# Designing a minibinder against ribosomal protein uL29

How can one small protein cover exposed aromatic rings while also accommodating acidic and basic side chains close by? That is the problem posed by a helical site on large ribosomal subunit protein uL29 from Myxococcia. The binder is a 92-residue minibinder that faces the site with two helices. All structures and binding changes here come from computation, not from laboratory measurement.

Target sequence: MSDVAEANALRERTDEELQSFIKEKQHELFRLRFQHFTGQLENTAKMKAVRREVARAKTLWAERHPSQRARLRAGGGEQGAES

Starting binder: SEEARRRLARLNEVAEEYLEQNEKFMAEAKQKIEQLEAELAALKESGGDDEEAKEKIKNIEAQIESLEEQIEQTKKDNKEAIRLQKKIAKAQ

Predicted structure:
Amino acid sequence: MSDVAEANALRERTDEELQSFIKEKQHELFRLRFQHFTGQLENTAKMKAVRREVARAKTLWAERHPSQRARLRAGGGEQGAES
Amino acid sequence: SEEARRRLARLNEVAEEYLEQNEKFMAEAKQKIEQLEAELAALKESGGDDEEAKEKIKNIEAQIESLEEQIEQTKKDNKEAIRLQKKIAKAQ
């Protein structure tokens, strides 16, 4: 399935559906990272695909809610490793 | 050795964090399913013959099924993480 078709499907989702999608994909990414850390993950291409899905969904959310980015923080956002 | 113990403790902490995130996810998913089931019941009661309503019903049903599958997968993930913690405990 092409990235364009996946992006179009995301645009049809309501704000609640998009928020749920982001949470679900962030959880999937957390699971894959754990499997990678423990040596159980054979194919890292899935991690890249899920990262891309999260990034596209977050971009769409930001387009819809330019003043409400803080609401996505509960989805386990990437935090920079400080010191 | 002391370094081996420190590495095992870090692995156990990662597993504990993973289990906590999994429980939080499952609790939130169950709560979302309850919301979706209530919305589904309301749609079926007020106008299930409309084509727009039929489309929403199918969408909600698909969302519930997806969340249920994710909860079941998360339960399996928890079993694997607990198995790892048991291995860590035996290695100490």
């Amino acid at each position: 399935m092409s990235d364009v078709a996946e992006a179009n499907a995301l645009r049809e989702r309501t704000d609640e559906e998009l928020q749920s999608f982001i949470k679900e994909k962030q959880h999937e990414l957390f699971r894959l990272r754990f499997q990678h850390f423990t040596g159980q993950l054979e194919n890292t291409a899935k991690m890249k695909a899920v990262r891309r899905e999260v990034a596209r969904a977050k971009t769409l959310w930001a387009e819809r809610h330019p003043s409400q980015r803080a609401r996505l923080r509960a989805g386990g956002g990437e935090q920079g490793a400080e010191s | 050795s002391e370094e081996a113990r420190r590495r095992l403790a870090r692995l156990n902490e990662v597993a504990e964090e993973y289990l906590e995130q999994n429980e939080k996810f499952m609790a939130e998913a169950k709560q979302k399913i309850e919301q979706l089931e209530a919305e589904l019941a309301a749609l079926k009661e007020s106008g299930g013959d409309d084509e727009e309503a039929k489309e929403k019903i199918k969408n909600i049903e698909a969302q519930i099924e997806s969340l249920e599958e994710q909860i079941e997968q998360t339960k399996k993930d928890n079993k694997e993480a607990i198995r790892l913690q048991k291995k860590i405990a035996k290695a100490q």

In the starting model, the binder's first helix lies along target H27, F30, R31, F34 and F37. Its second helix reaches target E17, E24, H27, R31 and F34. Each candidate alters the working design, meaning the best binder so far, and is compared with it.

## Candidate 1

Problem: What follows from K to L at position 32, in the binder's first helix?

Solution: The substitution is predicted to impair binding. Binder K32 forms a salt bridge with target E16, which leucine cannot do. The candidate has no reliable modelled placement, so it is only an inference that this spot prefers a charged side chain. K32 stays.

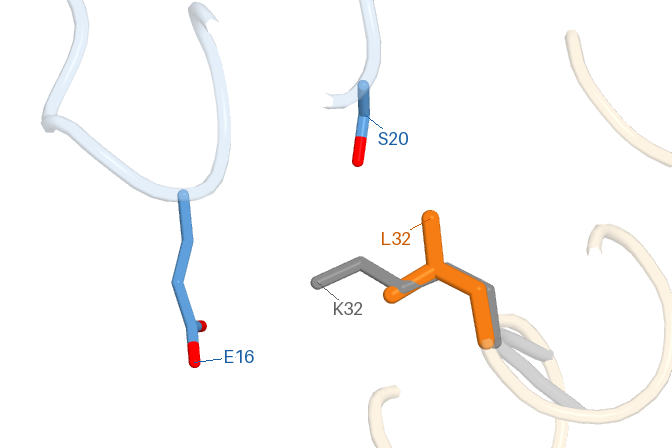
K to L at position 32 is overlaid on the earlier pose near target E16 and S20, with the old side chain gray, the new one orange and target residues blue. These views use one predicted model apiece and draw its polar contacts as dashes; the text counts only contacts that most of the models share.

## Candidate 2

Problem: How does the binder respond to Q to M at position 70, in its second helix?

Solution: This change is computed to be unfavorable. Binder Q70 rests against target E24 and hydrogen-bonds to it. Methionine has a similar length but lacks the amide. With the new pose uncertain, the contacts cannot show whether that difference is responsible. Q70 is retained.

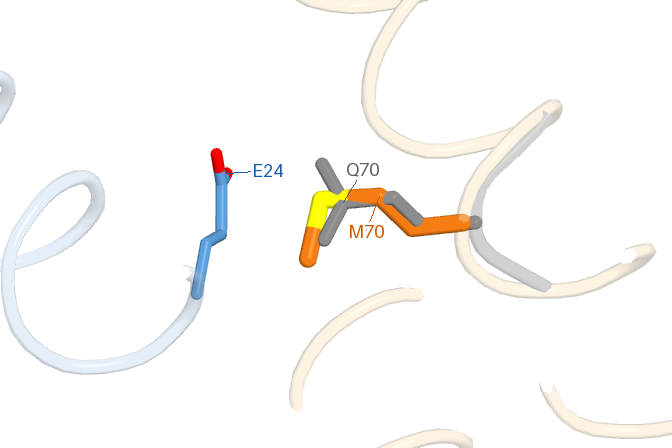
Q to M at position 70 is overlaid on the earlier pose beside target E24.

## Candidate 3

Problem: Take A to Y at position 15, E to R at position 28 and L to M at position 84. What is the joint effect?

Solution: Together they are predicted to diminish binding. Binder A15 sits against target F34, while E28 only grazes target K23, and L84 grazes target F34 and T38. Tyrosine might crowd F34 and arginine might repel K23, but no dependable pose emerges to test either idea. None is kept.

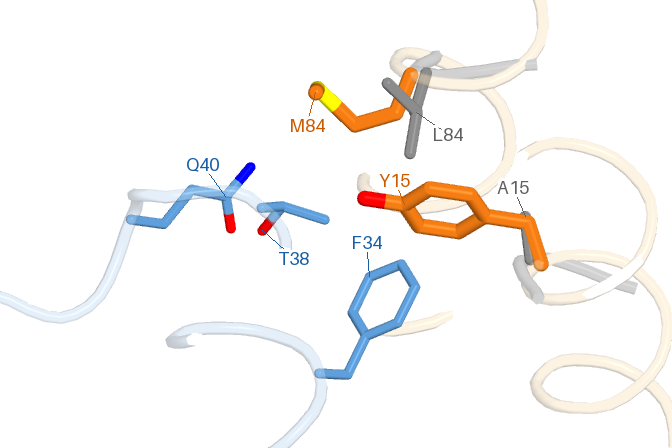
A to Y at position 15 and L to M at position 84 are overlaid on the earlier pose near target F34, T38 and Q40.

## Candidate 4

Problem: What happens with Y to F at position 18, in the first helix?

Solution: The substitution is predicted to improve binding. Both rings lie against target F30, R31 and F34, so removing the hydroxyl plausibly gives a better match to largely nonpolar surroundings. Elsewhere, binder S66 gains a hydrogen bond to target E24, while binder Q70 loses its hold on E24 and binder N22 its hydrogen bond to target H27. F18 enters the working design.

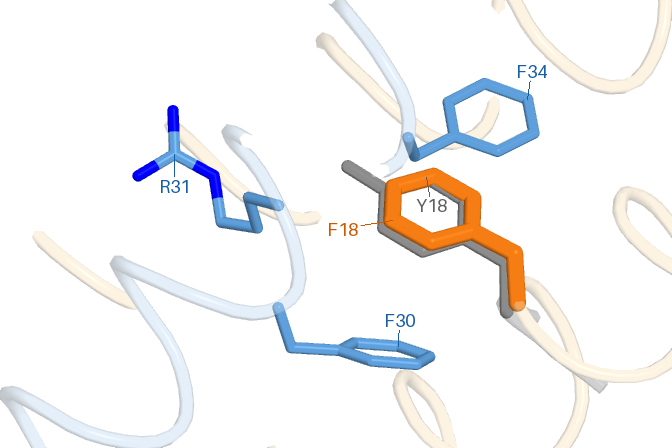
Y to F at position 18 is shown with target F30, R31 and F34.

## Candidate 5

Problem: What does A to S at position 15 do?

Solution: It is computed to be strongly unfavorable. Binder A15 now only brushes target F34, and the serine version cannot be placed with confidence. So light a contact does not explain the size of the effect. One possibility is that the position needs a small, nonpolar residue that stabilizes the helix. A15 remains.

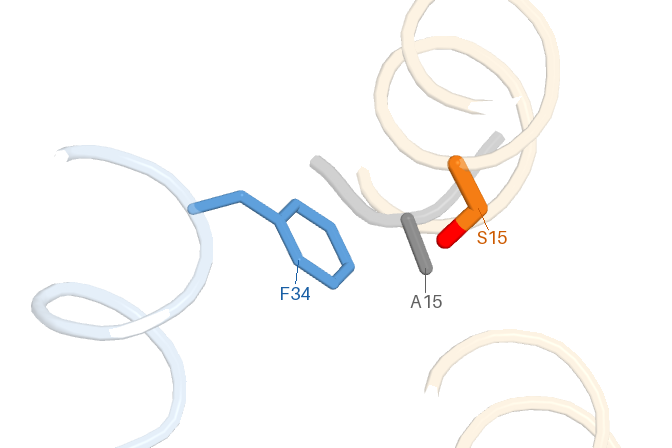
A to S at position 15 is shown beside target F34.

## Candidate 6

Problem: How does the binder fare with L to V at position 11, Q to V at position 73 and A to M at position 81?

Solution: The set is predicted to impair binding severely. Binder L11 meets target F37, Q73 meets target R31, and A81 meets target F34. The valines shorten the binder's reach and suit helices less well, while methionine adds bulk. Any of these could matter, and the new pose is too uncertain to distinguish them. The working design stands.

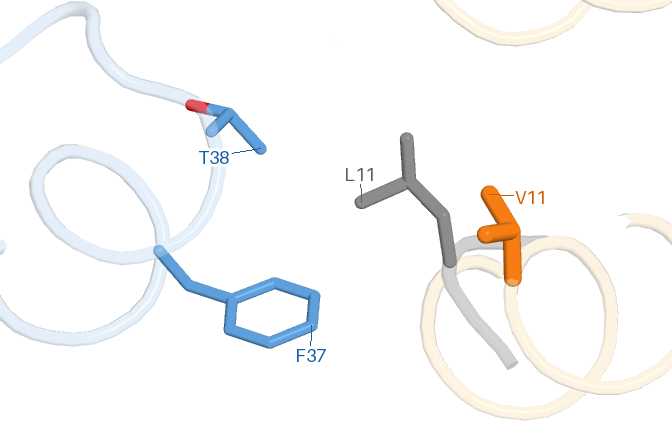
L to V at position 11 is overlaid on the earlier pose near target F37 and T38.

## Candidate 7

Problem: Consider A to P at position 15, E to S at position 39 and Q to S at position 73. What results?

Solution: These substitutions are predicted to diminish binding sharply. Binder A15 borders target F34, Q73 leans on target R31, and E39 has no consistent partner. No trustworthy pose is found. Proline may disrupt the first helix, although its effect is not isolated. All are discarded.

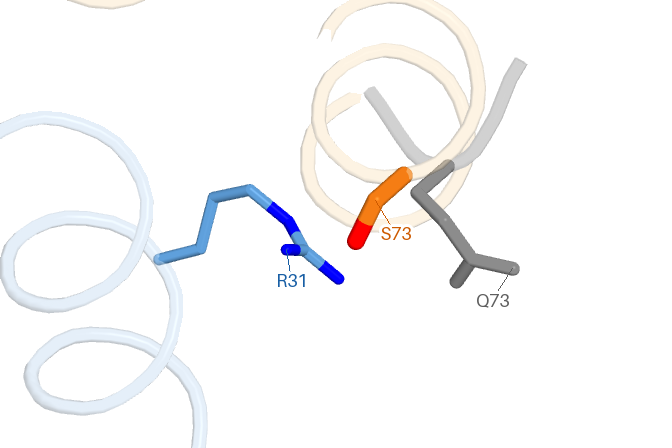
Q to S at position 73 is overlaid on the earlier pose beside target R31.

## Candidate 8

Problem: What comes of V to F at position 14, F to Y at position 25 and A to L at position 29, all in the first helix?

Solution: The combination is predicted to boost binding. Binder V14 contacts target F34 and F37, and the larger F14 also reaches target R33. Binder Y25 keeps its predecessor's contact with target H27, and position 29 stays off the interface.

Binder L11 adds target T38 and Q70 returns to target E24. Meanwhile, binder S66 and L67 let go of E24, and T74 loses a hydrogen bond to H27. Fuller coverage of the aromatic patch is a plausible cause, though no substitution can take sole credit. All three carry forward.

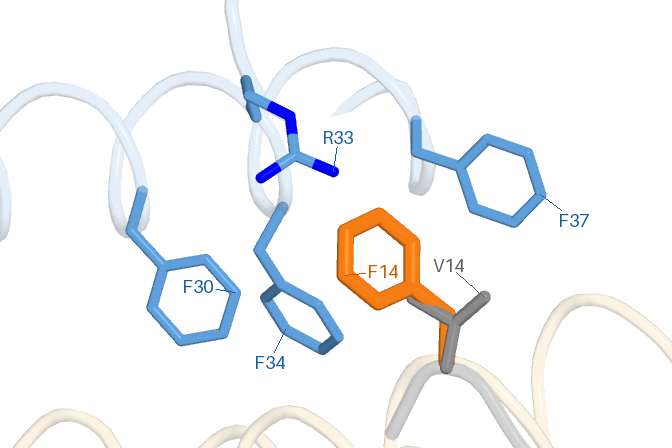
V to F at position 14 is shown with target F30, R33, F34 and F37.

## Candidate 9

Problem: What is the effect of E to N at position 17, F to W at position 18 and A to P at position 81?

Solution: The trio is computed to be highly unfavorable. Binder E17 skims target F30, F18 lies against target F30 and F34, and A81 adjoins F34. Tryptophan may be too large, or proline may distort the second helix, but the unreliable pose leaves this open. Nothing is adopted.

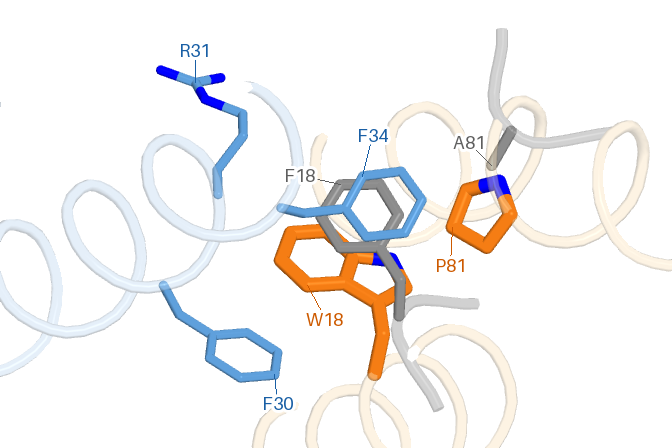
F to W at position 18 and A to P at position 81 are shown with target F30, R31 and F34.

## Candidate 10

Problem: How do Q to E at position 73 and D to H at position 77, both in the second helix, affect the design?

Solution: The pair is predicted to impair binding. Binder H77 still touches target R31 but lacks the salt bridge that D77 makes. Binder E73 does not take over that role, and it loses the contact Q73 has with R31. Binder L84 also leaves target T38. The likely lesson is that an acid must be well positioned to pair with R31. Q73 and D77 stay.

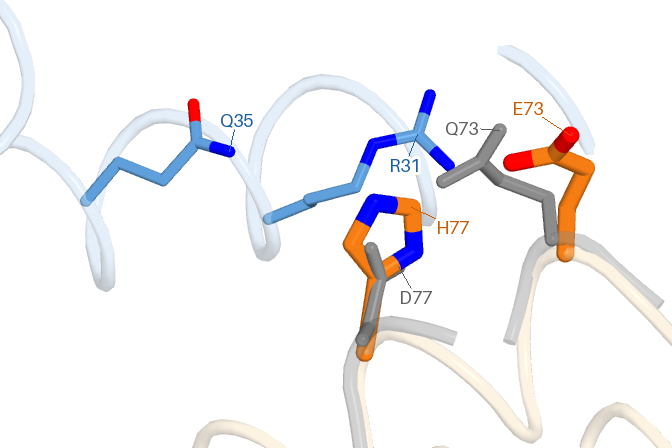
D to H at position 77 and Q to E at position 73 are shown with target R31 and Q35.

## Candidate 11

Problem: What follows from N to D at position 22, Q to L at position 70 and L to M at position 84?

Solution: Collectively they are predicted to diminish binding greatly. Binder N22 sits at the edge of target H27 and F30, Q70 rests on target E24, and L84 on target T38. The candidate's placement is uncertain, so the contacts single out no cause. The working design is unchanged.

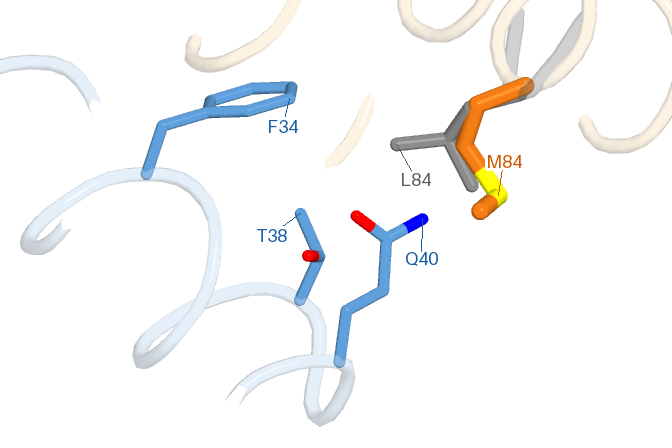
L to M at position 84 is overlaid on the earlier pose near target F34, T38 and Q40.

## Candidate 12

Problem: What happens with R to E at position 10 and E to Y at position 17?

Solution: This pair is computed to be favorable. Binder Y17 settles against target F30, which E17 hardly reaches, while position 10 remains marginal to target F37. Binder R7 gains a hydrogen bond to the F37 backbone, and F14 loses contact with target R33. An aromatic partner for F30 is a reasonable explanation, though the substitutions are not separated. Both are kept.

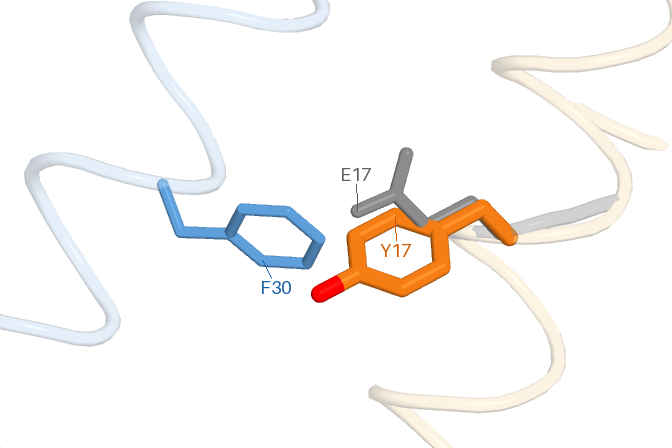
E to Y at position 17 is shown beside target F30.

## Candidate 13

Problem: What do Q to K at position 35, E to K at position 80 and Q to L at position 85 do?

Solution: They are predicted to leave binding about the same. None of these positions holds a lasting contact with the target before or after, which probably accounts for the tolerance. Binder K32 gains a hydrogen bond to target S20, while L84 slips from target T38. The substitutions are not retained.

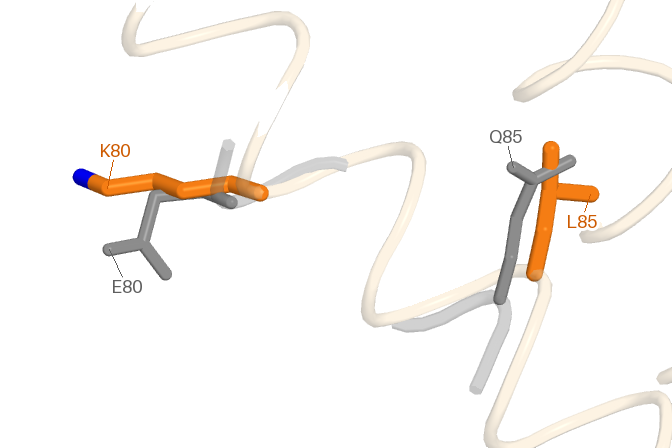
E to K at position 80 and Q to L at position 85 are shown, with no target residue near enough to draw.

## Candidate 14

Problem: How does the binder respond to Y to I at position 17 and Q to Y at position 73?

Solution: The two are predicted to impair binding markedly. Binder I17 still meets target F30, though without a flat ring, and Y73 loses the contact Q73 makes with target R31. Binder F14 regains target R33 as L84 leaves target T38. Poorer coverage of F30 or R31 could be responsible. Y17 and Q73 remain.

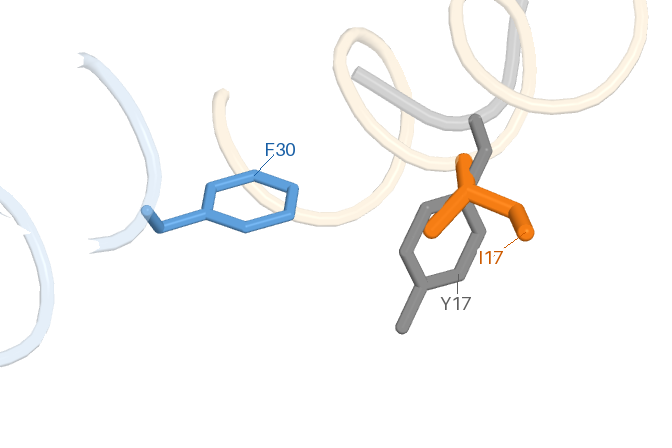
Y to I at position 17 is shown beside target F30.

## Candidate 15

Problem: What results from Q to E at position 21, L to K at position 67 and R to A at position 83?

Solution: The set is computed to be roughly neutral. Binder E21 touches target F30 as Q21 does, and position 83 stays clear of the target. Binder K67 hydrogen-bonds to target S20 where L67 has no partner, but binder R7 loses its bond to the backbone of target F37. These shifts may cancel. The working design stays as it is.

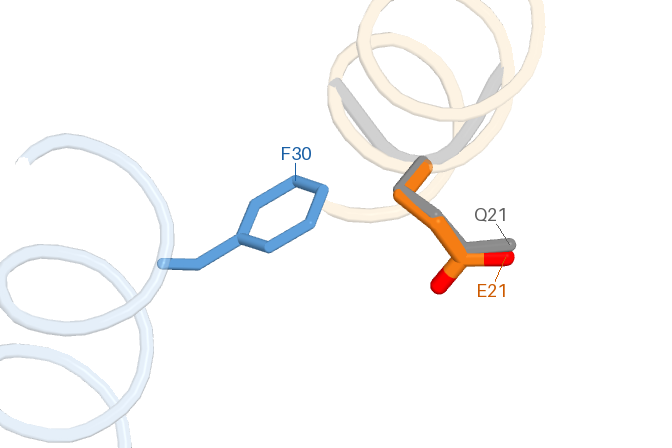
Q to E at position 21 is shown beside target F30, with the earlier binder overlaid on the new pose.

## Candidate 16

Problem: What is the effect of K to E at position 32, L to K at position 67 and Q to L at position 70?

Solution: The combination is predicted to improve binding. Neither K32 nor L67 consistently engages the target in the working design. Binder E32 now forms a salt bridge with target K23, despite lying near the like charge of target E24. Binder K67 pairs with E24 and hydrogen-bonds to target S20, L70 keeps the contact with E24, and binder Q63 gains a hydrogen bond to target E17.

K67 also appears in a neutral candidate and L70 in a strongly unfavorable one, so the benefit seems to depend on context, perhaps on the complementary charges acting together. All three are adopted.

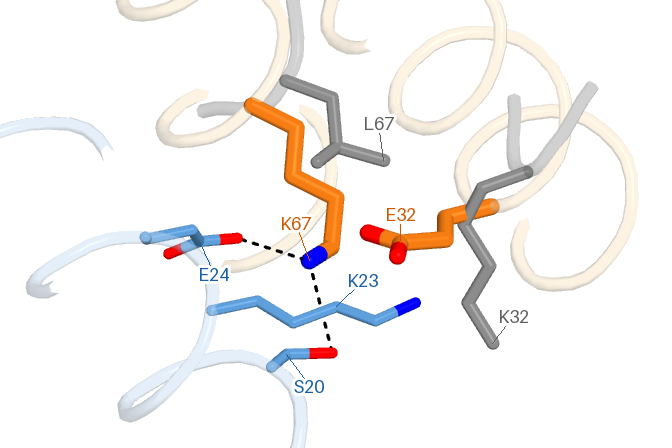
K to E at position 32 and L to K at position 67 are shown with target S20, K23 and E24.

## The resulting design

Candidate 16 is the best overall and carries the substitutions of candidates 4, 8 and 12 along with its own. It is predicted to bind far better than the starting design, with a confidently modelled interface.

Final binder: SEEARRRLAELNEFAEYFLEQNEKYMAELKQEIEQLEAELAALKESGGDDEEAKEKIKNIEAQIESKEELIEQTKKDNKEAIRLQKKIAKAQ

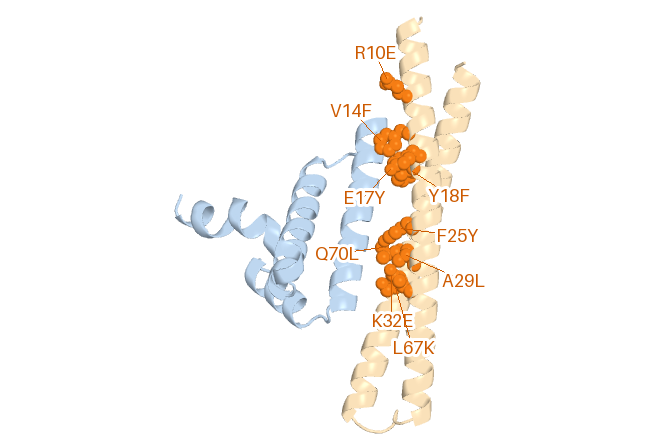
The whole final complex shows the target in pale blue and the binder in pale orange, with side chains that differ from the start as orange spheres.

## What this target wants

The predictions favor nonpolar coverage of target F30, F34 and F37. Binder L11 and aromatic rings at 14, 17 and 18 supply much of it, with phenylalanine preferred over tyrosine at 18. Small alanines at 15 and 81 sit against F34, and Q21 adjoins F30. Binder R7 bonds to the F37 backbone, while L84 covers target T38.

Along the polar stretch, the predictions favor matched partners. Binder D77 and Q73 meet target R31, and N22 and Y25 meet target H27. An acid at 32 pairs with target K23, a lysine at 67 serves target S20 and E24 with L70 alongside, and Q63 bonds to target E17.

The predictions disfavor serine at 15 and, as lone changes to the starting design, leucine at 32 or methionine at 70. Helix prolines, tryptophan at 18, extra bulk at 15 or 81, and replacement of Q73 or D77 also look best avoided, though that evidence comes only from grouped substitutions.